An antibody Fv against a Cytophagales lipocalin-like protein

The site on this lipocalin-like domain-containing protein from Cytophagales mixes exposed aromatic and aliphatic side chains with acids, bases and open backbone groups. A binder has to cover the greasy parts while giving any polar group it buries a substitute for water. All structures and effects on binding here come from building and assessing interfaces by computer, and none is measured.

Target: MSASHTWAQTGPAKKAQQLTPYELLQGVWATSKEENAVFWVRGSSLYYTDFQDTPVRYSITASKLTIYNEGTPSTSRIKKLTKDSLVYVNEFGFVGRMYKRK

Starting Fv: VH: QVQLVQSGAEVKKPGSSVKVSCKASGGSFRNHAIGWVRQAPGQGLEWVGSVFLIIRGSNYARKFQGRVTITADKSSNIAYMELTSLRFEDTAVYYCARFGPSSVKKGGRKENTKSVVWGQGTTVTVSS VL: QSALTQPPSASGSPGQSVTISCTGTYNDVGDVEFPSWYQQHAGKVPKLMIFEDNKRASGVPDRFSGSKSGNTASLTVSGLQAEDEADYYCSSVDDKLDEMVFGGGTKLTVL

Computed backbone of the complex, before any changes:
């Protein structure tokens, strides 16, 4: 794609691309970079490794992750979400720490 | 409905270890955090640590780091807390508790709610 | 010593309201995060009353309410009844340690 075709729609300086929370959550997650995966996310579905046949739906914003376990929402606050790290606190105060597998 | 039954009281010497079990009946640990809370005689509640099986996560309170291991076995529905290098101040009632979704019957219908189910407590006495 | 400060006691007459506070007290513990409240009658196991700031656990009457403002969480018990006499503990997550901590507890007496 030529830069002149799409550039006319942007401002004078182009910032580095920023991924949305949805995009950042995509991938395979484990409790450490050395451990086996515990869940993975593909599109709007989240798959726990121990229950891969029954994916769950989720929604995500910059500050909240909601997982719908059998239709029941459980909302966690996101403390950190990068392309390779996730830290969240669930509704009871328990902390989850996840690292994206490469 | 779901009940947590803990192992019996223990009398231990300083420097030894204790392993307390917590078995769920009438339900499971799926999508649940299992927390361990202790209460010394006449004192308040104190977090020991937790495990969340579906993501295989665990957290230990800093004061117990290096002395506590919290595990759970999905196939048997038993959670364990092992505390090593016991001290006199470890004398307490140790509770297990399951946090998360709960199904209860109301008028013959199953209803999902949010709750905590507690074990009956296990008294650990550290005495010479 | 708890990083969360609660008054050691509180009291009220039947039908009145009482508010129990829970405040973060040290630089080692940040703002009160994700407060929960537990009730414990003498000789009984604890019971979750409030989670995630202000949500009531299953079976908890609506006269129990939770709130949070800045570094202080509050439990308000309105329409006090004799059975509300118990110990009440707040719990919060410590931002630096990523661990849950309890407050020291408040003995609520119904006069």
């Amino acid at each position: 794609m030529s830069a002149s075709h799409t550039w006319a729609q942007t401002g004078p300086a182009k910032k580095a691309q920023q991924l949305t929370p949805y995009e950042l959550l995509q991938g395979v997650w484990a409790t450490s970079k050395e451990e086996n995966a515990v869940f993975w996310v593909r599109g709007s579905s989240l798959y726990y490794t121990d229950f891969q046949d029954t994916p769950v739906r989720y929604s995500i914003t910059a500050s909240k992750l909601t997982i719908y376990n059998e239709g029941t929402p459980s909302t966690s606050r996101i403390k950190k979400l990068t392309k390779d790290s996730l830290v969240y606190v669930n509704e009871f105060g328990f902390v989850g720490r996840m690292y994206k597998r490469k | 409905q779901v009940q947590l039954v803990q192992s019996g009281a223990e009398v231990k010497k300083p420097g030894s270890s204790v392993k307390v079990s917590c078995k769920a009946s009438g339900g499971s640990f799926r999508n649940h955090a299992i927390g361990w809370v202790r209460q010394a005689p006449g004192q308040g509640l104190e977090w020991v640590g937790s495990v969340f099986l579906i993501i295989r996560g665990s957290n230990y309170a800093r004061k117990f780091q290096g002395r506590v291991t919290i595990t759970a076995d999905k196939s048997s529905n038993i959670a364990y807390m092992e505390l090593t290098s016991l001290r006199f101040e470890d004398t307490a009632v140790y509770y297990c508790a399951r946090f998360g979704p709960s199904s209860v019957k109301k008028g013959g219908r199953k209803e999902n709610t949010k709750s905590v189910v507690w074990g009956q407590g296990t008294t650990v006495t550290v005495s010479s | 010593q708890s990083a969360l400060t609660q008054p050691p006691s509180a009291s009220g007459s039947p039908g009145q309201s009482v508010t129990i506070s829970c405040t973060g007290t040290y630089n080692d513990v940040g703002d009160v995060e994700f407060p929960s409240w537990y009730q414990q009658h003498a000789g009984k196991v604890p019971k979750l009353m409030i989670f995630e700031d202000n949500k009531r656990a299953s079976g908890v009457p609506d006269r129990f309410s939770g709130s949070k403002s800045g570094n202080t969480a509050s439990l308000t018990v309105s329409g006090l009844q004799a059975e509300d006499e118990a110990d009440y503990y707040c719990s919060s997550v410590d931002d630096k340690l990523d661990e849950m901590v309890f407050g020291g507890g408040t003995k609520l007496t119904v006069l």

Numbering runs sequentially along each chain, without an antibody scheme. Each mutant is made from, and compared with, the best design so far, called the reference.

The first mutant combines heavy-chain p.Ser50Glu and p.Phe99Asp. Ser50, in CDR-H2, lies against target Phe94, and Phe99, in CDR-H3, against target Phe92 and Phe94. Bearing these substitutions, the Fv is predicted to bind less strongly. Glu50 hydrogen-bonds to the target Phe94 backbone, but Asp99 loses that residue and sits near target Glu91. Charge repulsion and poorer aromatic cover may outweigh the new bond.

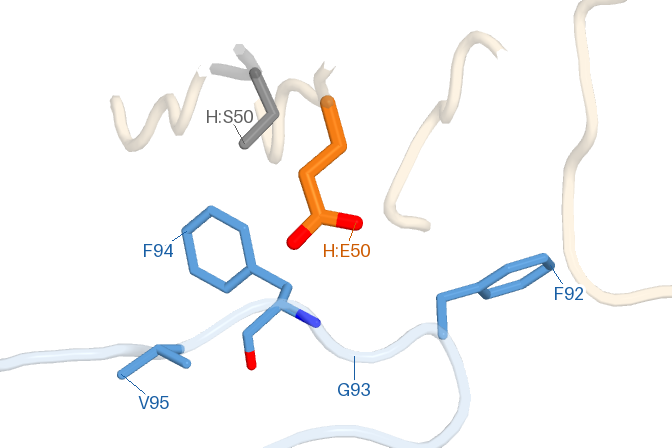
Heavy-chain p.Ser50Glu, with the old side chain gray, the new one orange, and target Phe92, Gly93, Phe94 and Val95 blue. Each close-up shows one of several predicted models, with close polar atoms joined by dashes; the description keeps to bonds found in a majority of the models.

Next come heavy-chain p.Arg56Met and light-chain p.Ser36Trp. Arg56, in CDR-H2, touches target Val38 and forms a salt bridge with target Asp50, while Ser36, in CDR-L1, grazes target Phe92. Evaluated computationally, the pair hurts binding. The Fv shifts and Trp36 meets target Phe92, but Met56 finds no lasting partner. The lost salt bridge is a plausible cost.

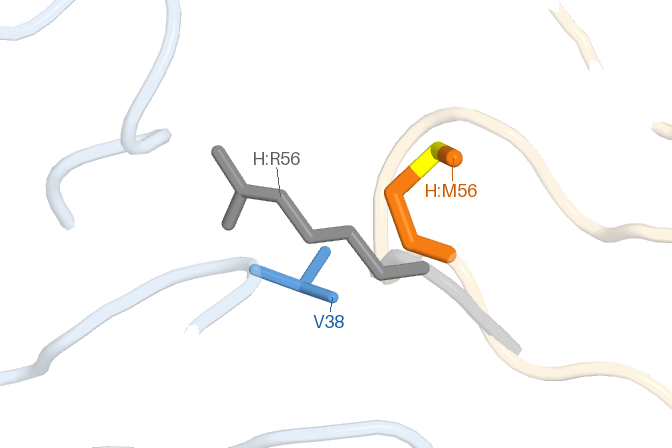
Heavy-chain p.Arg56Met near target Val38, with the old binder laid onto the new pose.

Heavy-chain p.Arg56Tyr replaces the same arginine, now with light-chain p.Phe34Lys in CDR-L1, where the ring rests on target Arg77 and Val89. For this variant, predicted affinity falls. Tyr56 only brushes target Thr31 and Asp50, and Lys34 hardly reaches target Glu91. Both positions give up contacts, so either could be responsible.

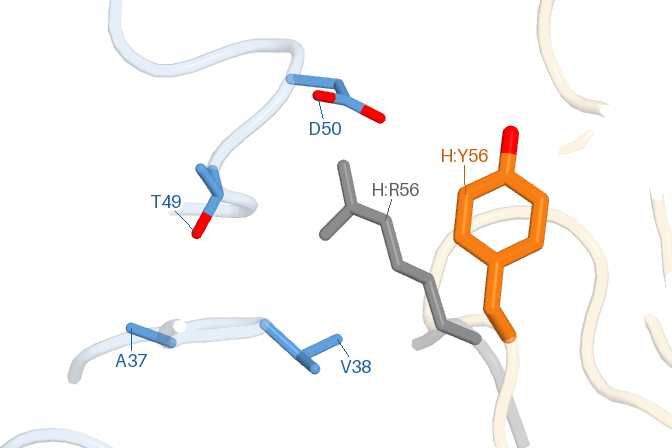
Heavy-chain p.Arg56Tyr with target Ala37, Val38, Thr49 and Asp50.

Heavy-chain p.Ser58Arg and p.Val116Lys alter CDR-H2 and CDR-H3 residues that have no consistent target partner. Relative to the reference, they strengthen the modelled association, and both are carried forward. Arg58 merely skims target Phe94, and Lys116 stays unengaged. Target Phe94 exchanges heavy-chain Ala33, Trp47 and Phe99 for heavy-chain Phe52 and Asn59, but the contacts do not clearly explain the gain.

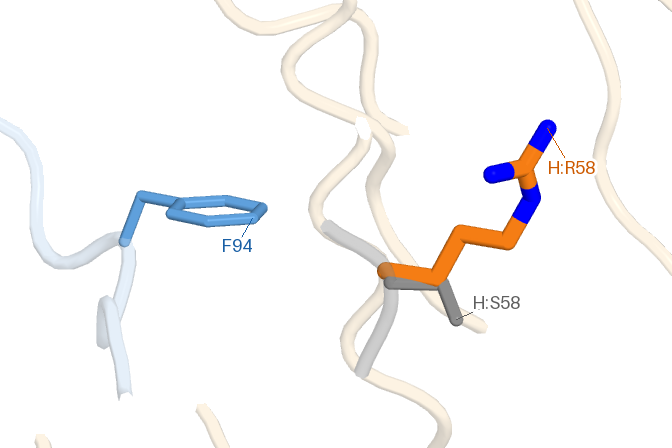
Heavy-chain p.Ser58Arg beside target Phe94.

Heavy-chain p.Phe52Asp, in CDR-H2, is paired with light-chain p.Glu33Phe, in CDR-L1. Phe52 leans on target Phe94, and Glu33 forms a salt bridge with target Lys79. With these substitutions, the Fv is expected to bind less strongly. In a shifted pose, Asp52 touches target Tyr88 and hydrogen-bonds to target Asn90, while Phe33 has no stable contact. Losing the Glu33 bridge and the bond from heavy-chain Asn59 to the target Val95 backbone may contribute.

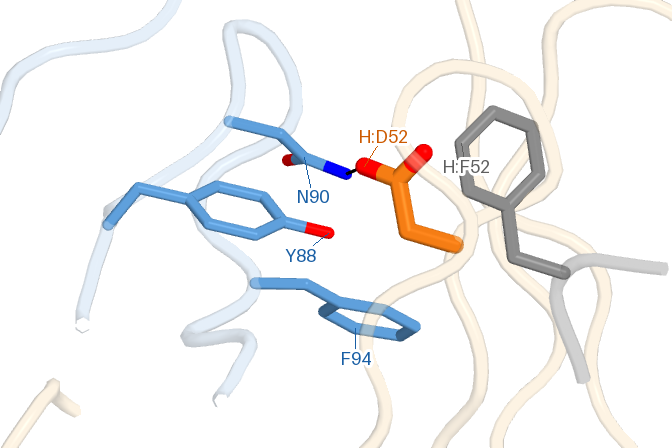
Heavy-chain p.Phe52Asp with target Tyr88, Asn90 and Phe94.

Within CDR-H2, heavy-chain p.Ile54Met and p.Gly57Tyr change an isoleucine lying against target Tyr48 and Phe51 and a glycine just within reach of target Phe94. On evaluation, they hurt predicted binding. Met54 keeps the same partners, and Tyr57 covers target Phe94 and Val95, bonding to the latter's backbone. Heavy-chain Ser50 and Asn59 lose contacts there, suggesting that the tyrosine displaces its neighbours.

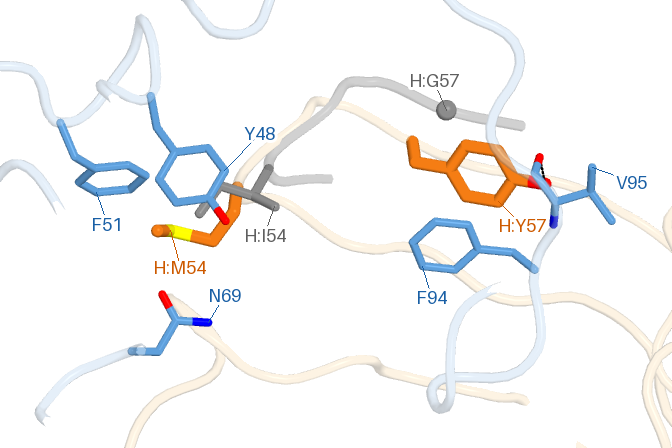
Heavy-chain p.Ile54Met and p.Gly57Tyr with target Tyr48, Phe51, Phe94 and Val95.

In CDR-H3, heavy-chain p.Phe99Val shrinks a side chain touching target Phe92, and p.Asn112Leu replaces one hydrogen-bonded to target Thr72. Computed affinity for this variant falls. Both new residues still touch those partners, but leucine cannot supply the hydrogen bond, and valine probably covers the target ring less well.

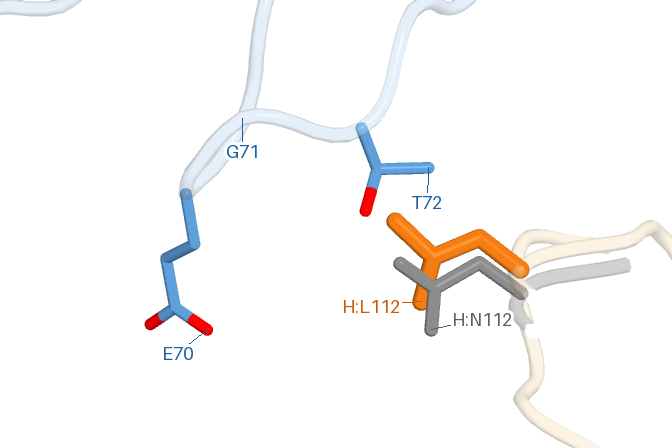
Heavy-chain p.Asn112Leu with target Glu70, Gly71 and Thr72.

Heavy-chain p.Asn112His revisits the partner of target Thr72, alongside light-chain p.Val93Phe in CDR-L3, where valine meets target Val89 and Gly93. The modelled association is essentially unaltered, and the reference stays. His112 touches target Thr72 and Pro73 without the hydrogen bond, Phe93 also reaches target Val95, and light-chain salt bridges rearrange. Gains and losses may cancel.

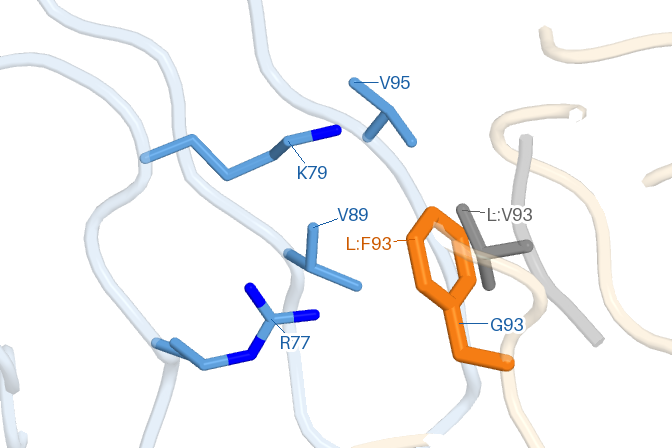
Light-chain p.Val93Phe with target Arg77, Lys79, Val89, Gly93 and Val95.

Heavy-chain p.Phe52Asp again removes the ring beside target Phe94, this time with light-chain p.Met100Asn in CDR-L3, where methionine only grazes target Phe92 and Gly93. Bearing both, the Fv is predicted to bind more strongly and becomes the reference. Asp52 hydrogen-bonds to target Tyr88, while Asn100 bonds to the backbone of target Gly93 and Val95 and rests on target Phe94. The pose moves, with heavy-chain Ala33 and Trp47 regaining target Phe94. Since Asp52 also appears in a less favourable mutant, the difference plausibly lies in Asn100, in keeping light-chain Glu33, or both.

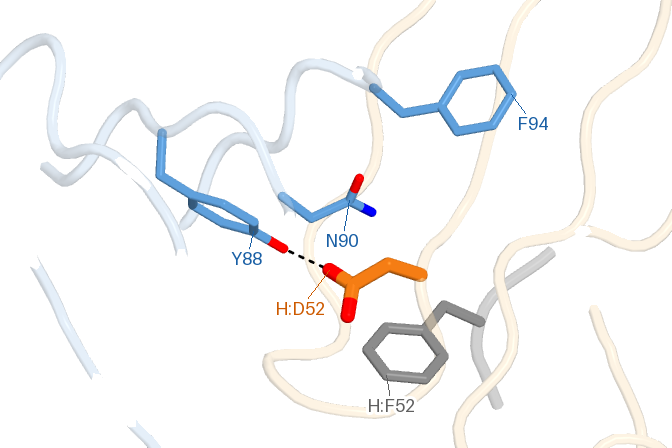
Heavy-chain p.Phe52Asp among target Tyr88, Asn90 and Phe94.

Heavy-chain p.Ile54Leu and p.Ile55Val follow. In the current pose, Ile54 sits against target Ile67 and Ser74, and Ile55 against target Phe39, Leu65 and Tyr88. When modelled, the pair hurts binding badly. Leu54 keeps its backbone bond to target Tyr48 but loses target Ser74, and Val55 no longer reaches target Phe39. This largely hydrophobic patch seems to need a particular side-chain length and branching.

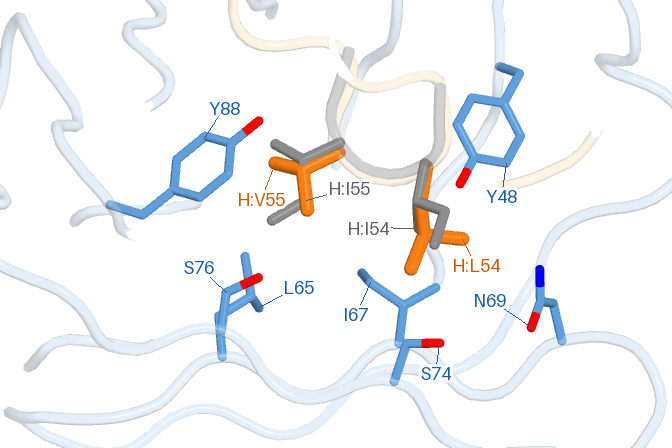
Heavy-chain p.Ile54Leu and p.Ile55Val with target Tyr48, Leu65, Ile67, Ser74 and Tyr88.

Light-chain p.Glu99Ile and p.Asn100Pro change a CDR-L3 glutamate that skims target Val95 and the asparagine bonded to target Gly93 and Val95. For this variant, predicted affinity falls sharply. The pose shifts, Ile99 makes only glancing contact, and Pro100 lies against target Phe92, Gly93 and Phe94. Proline cannot replace the amide's hydrogen bonds and may also distort the loop.

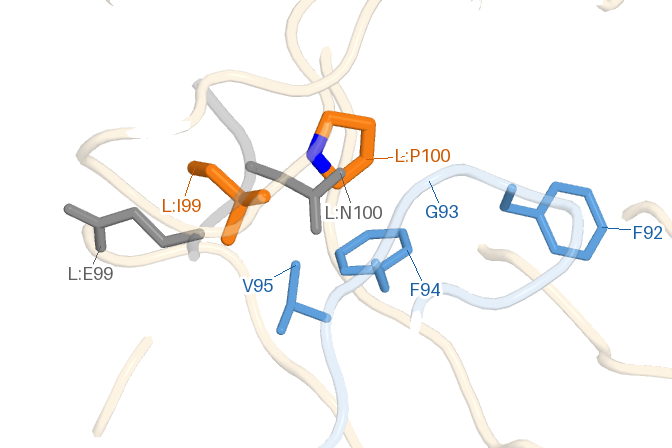
Light-chain p.Glu99Ile and p.Asn100Pro with target Phe92 through Val95.

Heavy-chain p.Arg58Asn comes with light-chain p.Phe34His. Arg58 now touches target Thr31, pairs with target Glu35 and bonds backbone to backbone with target Arg97, while Phe34 covers target Arg77 and Val89. The mutations leave the computed association about the same and are not kept. Asn58 loses only the salt bridge, and His34 has no persistent contact. Apparently neither that bridge nor the phenyl ring is essential in this pose.

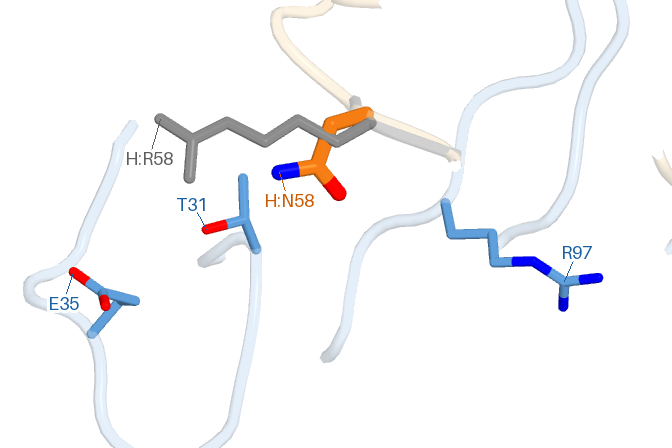
Heavy-chain p.Arg58Asn with target Thr31, Glu35 and Arg97.

Light-chain p.Glu33Met and p.Asn100Met replace the acid paired with target Lys79 and the amide bonded to target Gly93 and Val95. With these substitutions, the Fv is expected to bind far less strongly. Met33 lies along target Arg77, Lys79 and Val89, and Met100 still touches target Phe94. Nonpolar contact seems a poor exchange for the polar interactions, though the two effects cannot be separated.

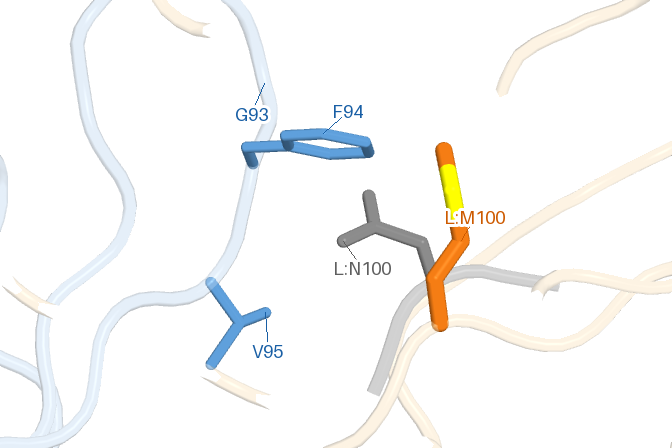
Light-chain p.Asn100Met with target Gly93, Phe94 and Val95.

Light-chain p.Val93Ile and p.Leu97Tyr both lie in CDR-L3, where Val93 touches target Val89 and Val95 and the Leu97 backbone bonds to target Arg97. On evaluation, they help predicted binding, and the mutant becomes the reference. Both positions keep their partners, and light-chain Glu33 gains a salt bridge with target Arg77. Isoleucine may fill the space more snugly, but the contacts single out neither mutation.

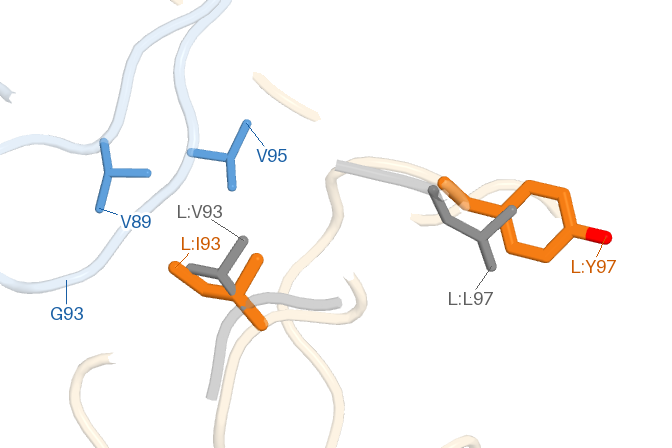
Light-chain p.Val93Ile and p.Leu97Tyr with target Val89, Gly93 and Val95.

Heavy-chain p.Phe99Trp enlarges the ring against target Phe92 and Phe94, and light-chain p.Asn100Phe replaces the amide bonded to the neighbouring target backbone. Modelled affinity for this variant drops steeply. In a shifted pose, Trp99 retains only target Phe92, Phe100 meets target Gly93 without hydrogen bonding, and heavy-chain Asp52 loses its bond to target Tyr88. The added bulk probably disrupts the polar network.

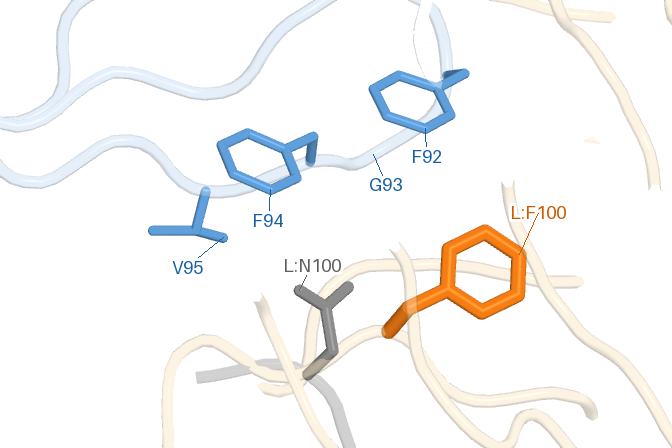
Light-chain p.Asn100Phe with target Phe92 through Val95.

The best design carries heavy-chain p.Phe52Asp, p.Ser58Arg and p.Val116Lys with light-chain p.Val93Ile, p.Leu97Tyr and p.Met100Asn. It is predicted to bind far better than the starting Fv, and its interface is modelled with confidence.

Final Fv: VH: QVQLVQSGAEVKKPGSSVKVSCKASGGSFRNHAIGWVRQAPGQGLEWVGSVDLIIRGRNYARKFQGRVTITADKSSNIAYMELTSLRFEDTAVYYCARFGPSSVKKGGRKENTKSKVWGQGTTVTVSS VL: QSALTQPPSASGSPGQSVTISCTGTYNDVGDVEFPSWYQQHAGKVPKLMIFEDNKRASGVPDRFSGSKSGNTASLTVSGLQAEDEADYYCSSIDDKYDENVFGGGTKLTVL

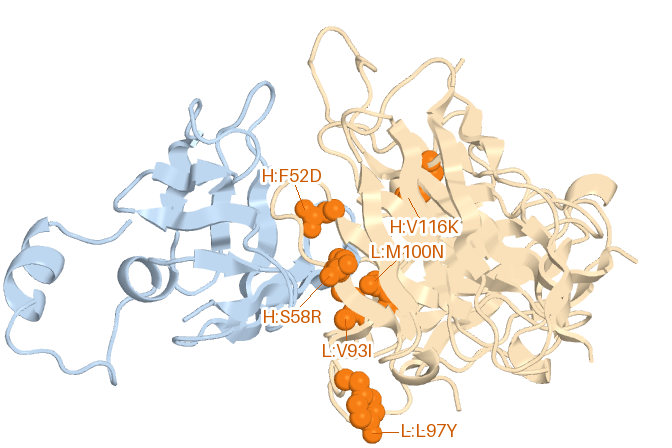
The final complex, with the target pale blue, the binder pale orange, and side chains that differ from the start as orange spheres.

The predictions favour a binder that surrounds target Phe92 and Phe94 with heavy-chain Ala33, Trp47 and Phe99, while a small amide at light-chain position 100 bonds to the backbone of target Gly93 and Val95. Every mutant replacing that asparagine fares far worse, although each carries another mutation too. In heavy-chain CDR-H2, the favoured arrangement has Ile54 and Ile55 on the hydrophobic strand surface, Asp52 bonded to target Tyr88 in the company of light-chain Asn100, and Arg56 paired with target Asp50. On the light chain, it has a hydrophobic residue at position 93 against target Val89 and Val95, with Glu33, Asp95 and Asp98 facing target Arg77 and Lys79.

Heavy-chain Asn58 and light-chain His34 appear tolerable together. Within the limits of paired mutations, the predictions argue against trading the other polar partners for nonpolar bulk, reshaping the heavy-chain isoleucines, crowding target Phe94, or putting an acid at heavy-chain position 99 beside target Glu91.